A glutamate projects from a helix in the core-binding domain of the tyrosine recombinase XerC from Chromohalobacter salexigens, just ahead of a loop bearing two aspartates. This acidic patch is the site for a 126-residue nanobody.

Target sequence: MHAAVERFLHSLSGHASPATLDAYRRDLTALARFLEASGIDDWAALDVAQVRRFMGAERTRGLAPRSLARRRAALSRFADHLV

Starting nanobody: QVQLVESGGGLVQAGDSLRLSCAASGRDFSSYSMGWFRQALGKEREFVAVIGSLVGSTYYTDSVKGRFTISRDNAKNTVYLQMNSLKPEDTAVYYCARRKRGTTRPYYDEEGYAYWGQGTQVTVSS

Predicted structure:
């Protein structure tokens, strides 16, 4: 797992349950895989359009609204952590 | 300045295995996708494999899929190409390459790579 993701998750230990951290790890792994498939390998290259495309792809796969909301929250918190 | 140094090439028989290594200098190795290309005598250089920097996704050209495995060790700043079931058509100079930061070029496009090694010769005899 990319070091930036692990640092982010570590920053949440003690505030979020292990189950929440595992879900966030899965969310960020899915995003990273999506970005790599597009040739993007730098978190600084992440933009709103890429996040929107990723979320759209996840919705097309039939993710439940609750799961989509969780992913959006994970991505938002991670983006804030990178700044 | 980044330097990439390939090693592990040599002369082998068809069916043999080889493992290529590419040692990278410089900072932030773990932040870059790394690829292998090869060039046979008289031919254009072609994409072989790439490993991603974010989660380590791998992609291969069709002719090596199932036989070659790309991997990386970020602690050693090294990327590997394990080549199994080698064939005479695998004979080429193999180059390690590092992706350009922020590029949108496909992973198989040489223009998406900023730094290249000197190459290591792999020769597979029948």

Every structure and outcome here is computed, and none rests on a binding measurement. Numbering is sequential along each chain rather than by an antibody scheme.

At the start, the binder's CDR2 loop lies against target Glu36, while CDR1 and CDR3 reach the target's Gly39–Asp42 loop. Each design edits the incumbent, the best design so far.

## Design 1: position 54

Problem: What does L54H do in CDR2?

Solution: It ranks lower. Binder Leu54 nestles among target His2, Ala32, Leu35, Glu36, Asp41 and Trp43, whereas the histidine variant cannot be placed reliably. A polar ring probably suits this partly hydrophobic pocket poorly.

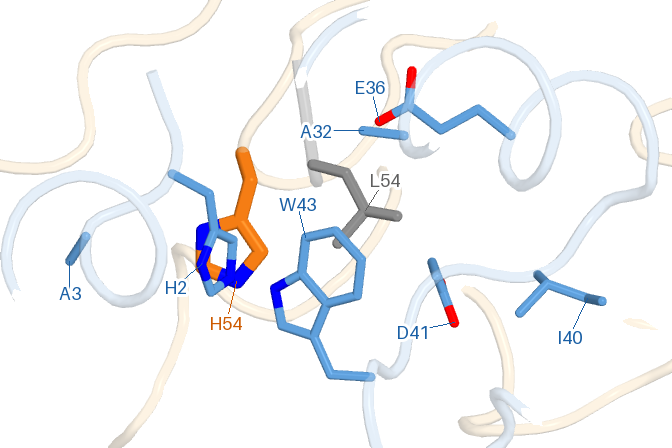
L54H overlaid on the earlier pose, with the old side chain gray, the new one orange, and target residues including Ala32, Glu36 and Trp43 blue. Here and below, any dashes link polar atoms that lie close in one sampled model; some don't hold up in repeat predictions, and the text doesn't count them.

## Design 2: position 54

Problem: How does L54Y fare?

Solution: This edit is also predicted to be harmful. No dependable pose emerges, suggesting that the pocket prefers compact, branched leucine to a bulky ring.

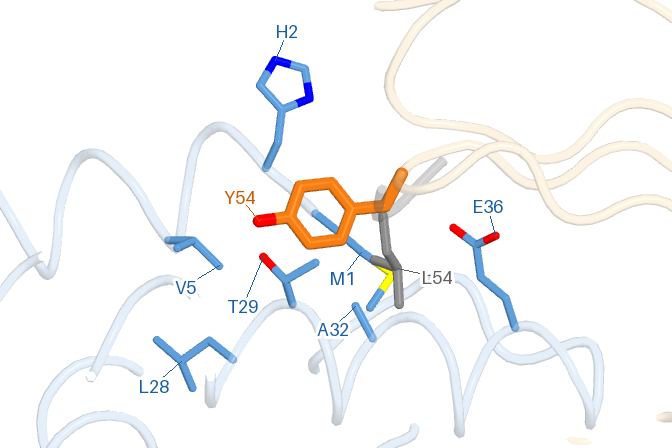
L54Y near target His2, Thr29, Ala32 and Glu36.

## Design 3: position 52

Problem: What follows from G52R in CDR2?

Solution: The design ranks higher and becomes the incumbent. Binder Gly52 only grazes target Glu36. Arginine hydrogen-bonds to that residue's backbone, rests against Gly39 and forms a salt bridge with Asp41, plausibly suiting the acidic surface. Binder Arg101 trades its salt bridge to target Asp42 for contact with Ala44, and binder Gly102 gains a backbone bond to Asp42.

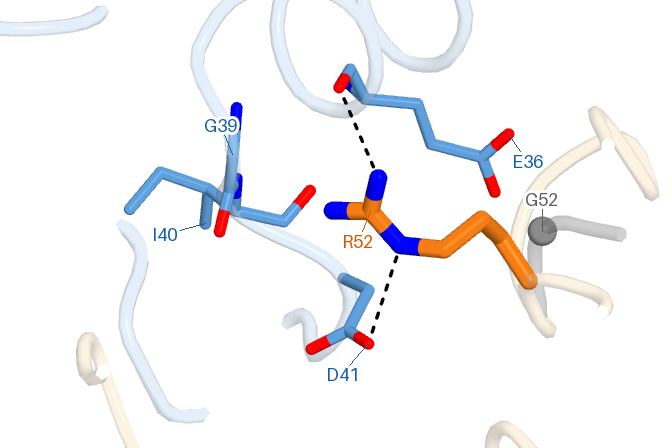
G52R beside target Glu36, Gly39 and Asp41.

## Design 4: position 33

Problem: What is the effect of S33N in CDR1?

Solution: It ranks far lower. Binder Ser33 hydrogen-bonds to target Asp41, but with asparagine the pose becomes uncertain. The larger amide may lack room.

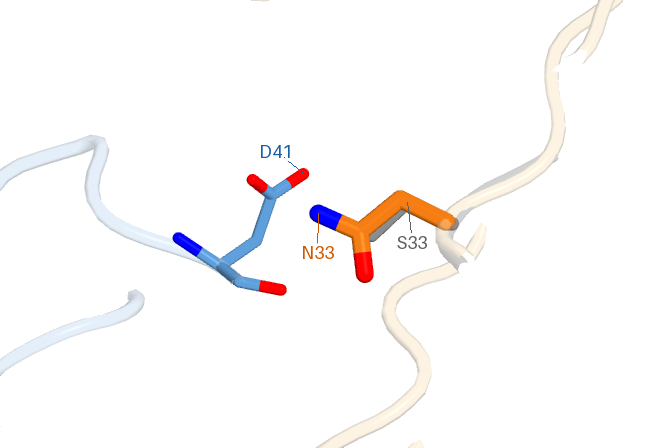
S33N overlaid on the earlier pose beside target Asp41.

## Design 5: position 53

Problem: How does CDR2 respond to S53G?

Solution: The edit is predicted to be very harmful. Binder Ser53 hydrogen-bonds to the backbone of target Asp41. Glycine removes the hydroxyl and may loosen the loop, and in this background the complex has no trustworthy pose.

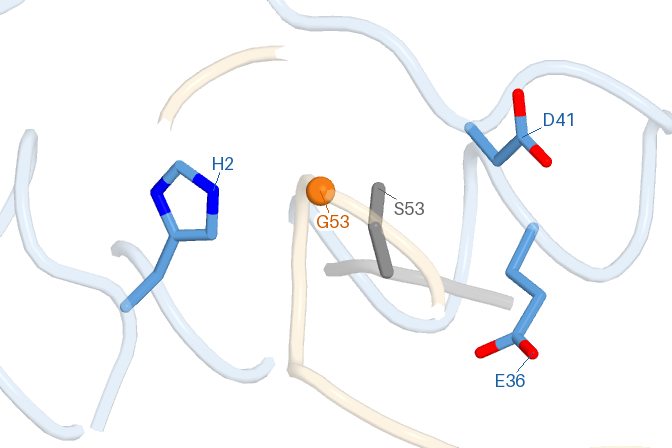
S53G near target His2, Glu36 and Asp41.

## Design 6: positions 33 and 53

Problem: What happens when S33G accompanies S53G?

Solution: The ranking is about level, so the incumbent stays. Both serine bonds to target Asp41 vanish, while binder Gly56 gains a backbone bond to target Glu36. Gly33 appears to offset the cost of Gly53, though the contacts do not show clearly how.

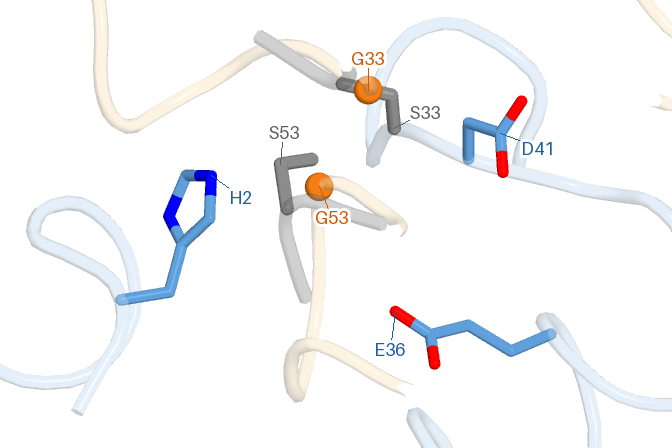
S53G and S33G, with target His2, Glu36 and Asp41.

## Design 7: positions 52 and 105

Problem: What comes of R52A in CDR2 with R105A in CDR3?

Solution: The pair is predicted to be helpful, and both edits carry forward. Binder Ala52 simply rests on target Glu36, giving up arginine's salt bridge, and position 105 has no stable contact before or after. Binder Tyr107 now bonds to the Glu36 backbone and covers target Gly39, perhaps using space the arginine vacates. Neither edit can be credited alone.

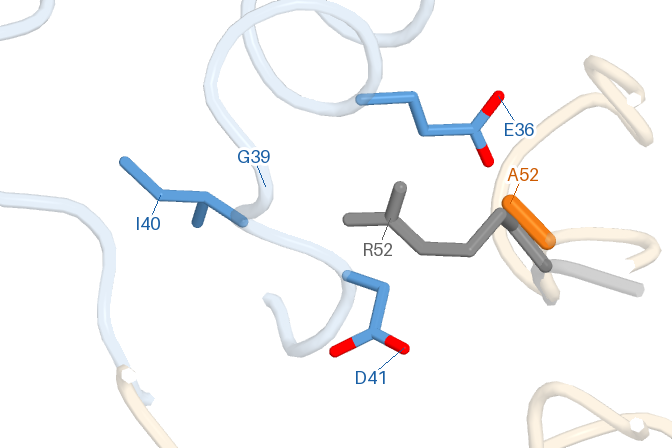
R52A beside target Glu36, Gly39 and Asp41.

## Design 8: positions 57 and 103

Problem: How do S57R in CDR2 and T103V in CDR3 fare?

Solution: Together they rank much lower. Binder Arg57 keeps the backbone bond to target Glu36 and reaches Ala37, but loses serine's side-chain bond to the glutamate. Binder residue 103 only brushes target Gly39 either way. The missing hydroxyl is a plausible cause, though it is not isolated.

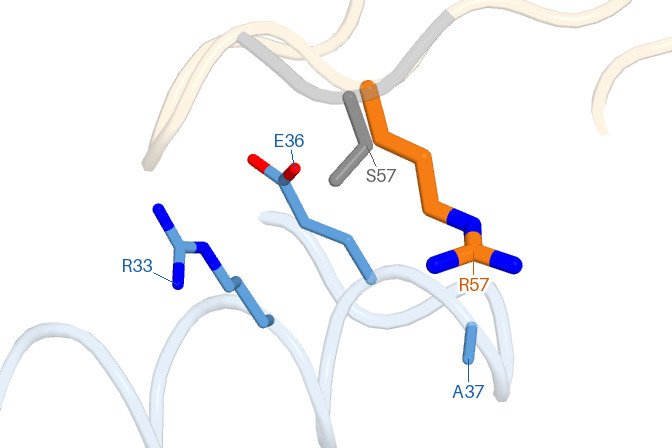
S57R near target Arg33, Glu36 and Ala37.

## Design 9: positions 56 and 99

Problem: What do G56Y in CDR2 and R99Y in CDR3 do?

Solution: They are predicted to be very harmful. Binder Gly56 lies at the edge of target Glu36, and binder Arg99 forms a salt bridge with target Asp41. With both tyrosines, the pose is unreliable. Crowding, lost charge or both could be responsible.

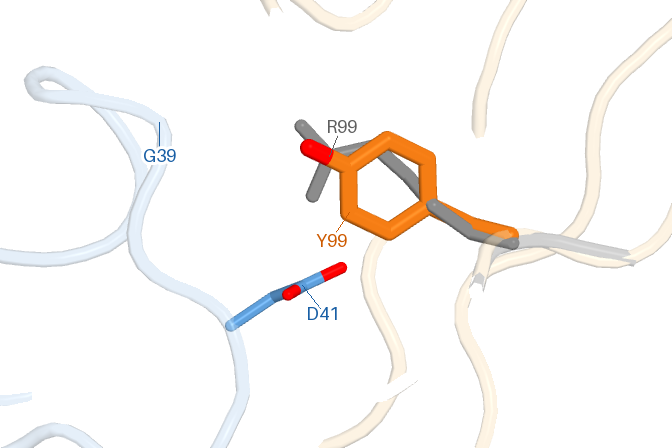
R99Y overlaid on the earlier pose near target Gly39 and Asp41.

## Design 10: position 31

Problem: What does S31D do in CDR1?

Solution: It is predicted to be harmless, with no real gain, and is not kept. Serine and aspartate both merely skim target His2, so the new charge probably has little to act on.

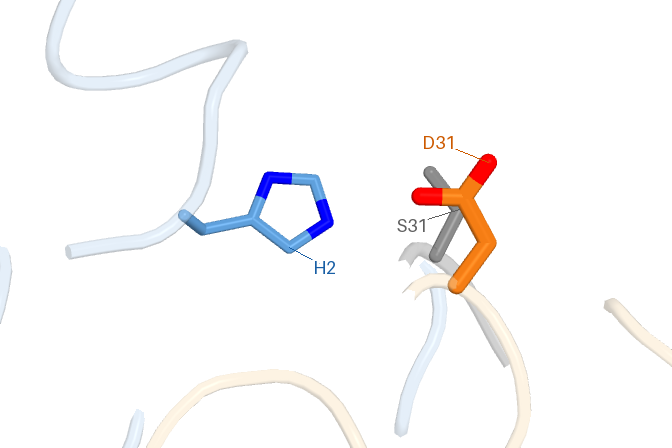
S31D near target His2.

## Design 11: position 53

Problem: How does S53G fare with Ala52 and Ala105 in place?

Solution: The ranking hardly moves, and the incumbent stays. The serine's bond to the target Asp41 backbone goes, while binder Ser31 settles against target His2. An edit that was very costly in the Arg52 design is now tolerated, so its surroundings seem to matter.

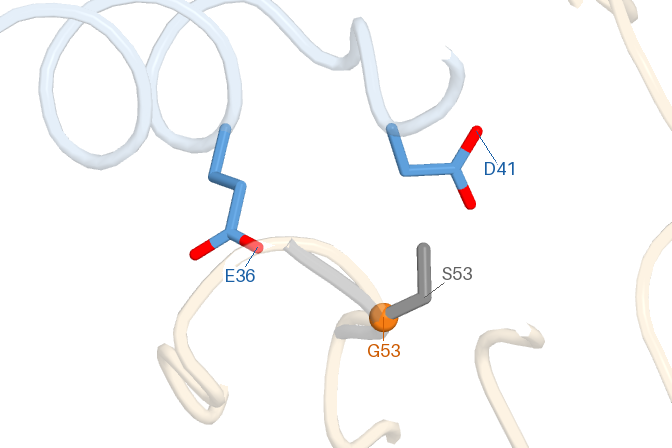
S53G beside target Glu36 and Asp41.

## Design 12: position 54

Problem: What is the effect of L54D?

Solution: The design ranks far lower and cannot be positioned with confidence. Aspartate would replace binder Leu54's hydrophobic contact with target Leu35 and Trp43 by a charge near Glu36 and Asp41, a likely source of repulsion.

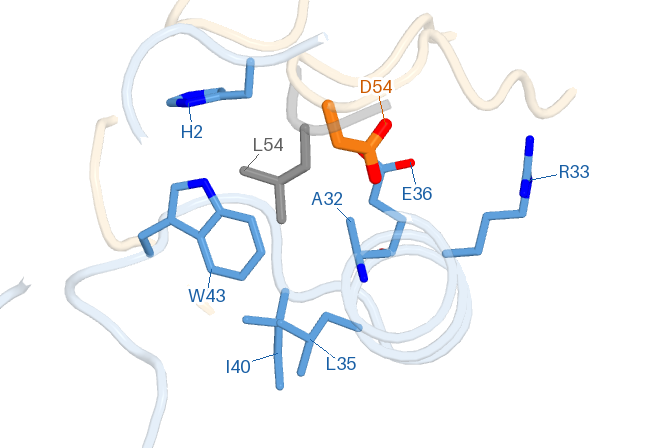
L54D overlaid on the earlier pose among target Leu35, Glu36 and Trp43.

## Design 13: position 33

Problem: What does S33G do by itself?

Solution: It ranks higher and joins the incumbent. Binder Gly33 bonds to target Asp41 through its backbone in place of the serine hydroxyl. Binder Ala52 gains contact with Asp41, and binder Tyr107 with target Glu36. Given the asparagine result, less bulk here seems to allow a closer fit.

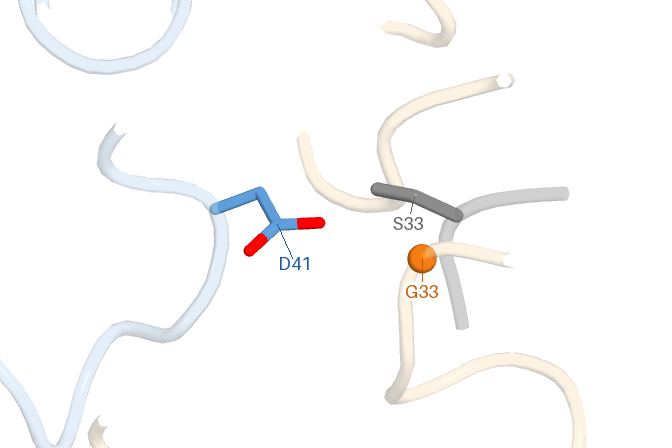
S33G beside target Asp41.

## Design 14: position 53

Problem: What does S53G do now that Gly33 is present?

Solution: Here it is predicted to be helpful, and it is kept. The serine's bond to target Asp41 gives way to one from the glycine backbone. Binder Leu54 adds contact with target Asp42, and binder Arg99 with Asp41. In both backgrounds, Gly53 fares better alongside Gly33, suggesting that the two jointly make room for Asp41.

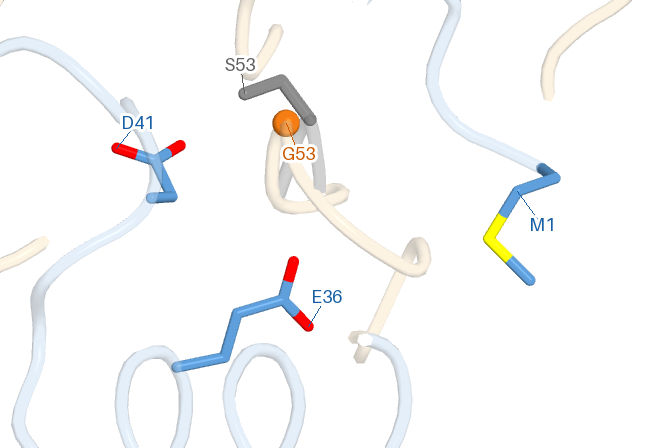
S53G near target Met1, Glu36 and Asp41.

## Design 15: positions 59 and 99

Problem: What follows from Y59H in CDR2 with R99K in CDR3?

Solution: A much lower ranking results. Binder His59 loses tyrosine's bond to the target Glu36 backbone, and binder Tyr107 loses its own. Binder Lys99 keeps the salt bridge to target Asp41 but drops arginine's bond to the Gly39 backbone. Charge alone seems insufficient, although either edit could cause the decline.

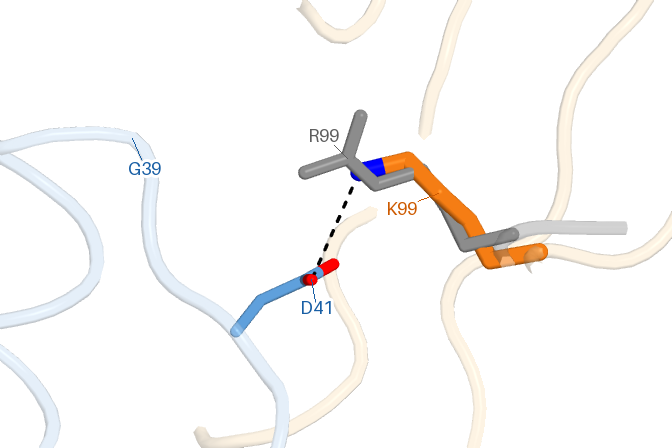
R99K beside target Gly39 and Asp41.

## Design 16: positions 30 and 107

Problem: How do S30N in CDR1 and Y107K in CDR3 fare?

Solution: The combination is predicted to be very harmful. Binder residue 30 goes from no stable contact to grazing target His2. Binder Lys107 loses tyrosine's bond to the target Glu36 backbone and its packing against Gly39 and Asp41, and binder Ala52, Gly53 and Arg99 shed contacts too. Losing the ring is the likelier cause, but it is not tested alone.

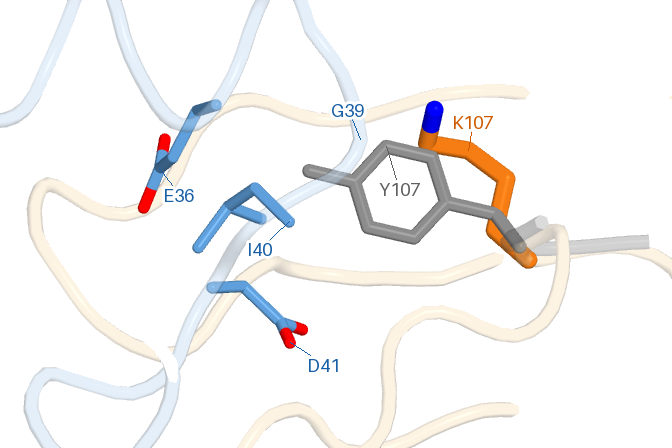
Y107K near target Glu36, Gly39 and Asp41.

## Design 17: position 102

Problem: What does G102P do in CDR3?

Solution: It ranks lower. Binder Gly102 makes a backbone bond to target Asp42, which proline loses, probably because it has no amide hydrogen to donate. Binder Arg99 and Arg101 also lose packing against target Asp41 and Ala44, respectively.

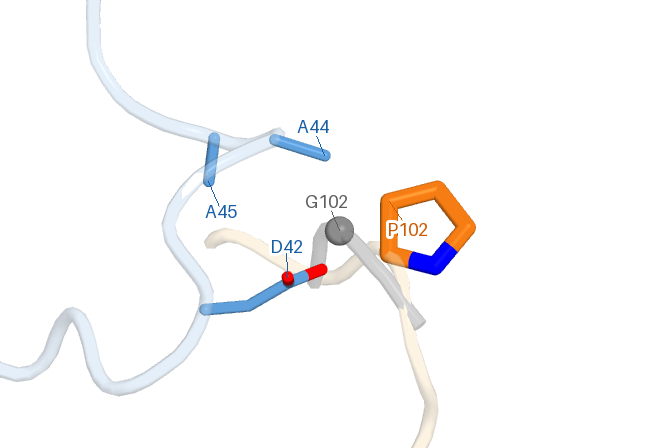
G102P near target Asp42, Ala44 and Ala45.

## What the target wants

Design 14 is the best overall, differing from the start by S33G, G52A, S53G and R105A. It ranks far higher than the starting nanobody, and its predicted interface is moderately confident.

Final nanobody: QVQLVESGGGLVQAGDSLRLSCAASGRDFSSYGMGWFRQALGKEREFVAVIAGLVGSTYYTDSVKGRFTISRDNAKNTVYLQMNSLKPEDTAVYYCARRKRGTTAPYYDEEGYAYWGQGTQVTVSS

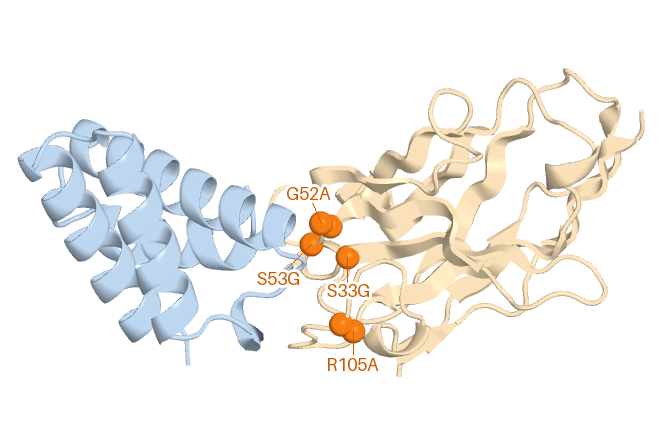
The final complex, with the target pale blue, the binder pale orange and the side chains that differ from the start as orange spheres.

The predictions favor a compact hydrophobic side chain, leucine, at binder position 54, against target Ala32, Leu35 and Trp43. They favor hydrogen bonds around target Glu36, supplied by the binder backbone from Leu54 to Ser57 and the hydroxyls of Ser57, Tyr59 and Tyr107. Near target Asp41, they favor small residues together, namely binder Gly33, Ala52 and Gly53, with Arg99 providing the salt bridge. Binder Gly102 keeps a backbone bond to target Asp42.

The predictions argue against rings or negative charge at binder position 54, added bulk at 33 and proline at 102, and they support Gly53 only in suitable surroundings. Replacing Ser57, Tyr59, Arg99 or Tyr107 looks risky, though the evidence comes from paired edits. Despite the acidic site, positive charge alone appears to be no substitute for a close fit and well-placed hydrogen bonds.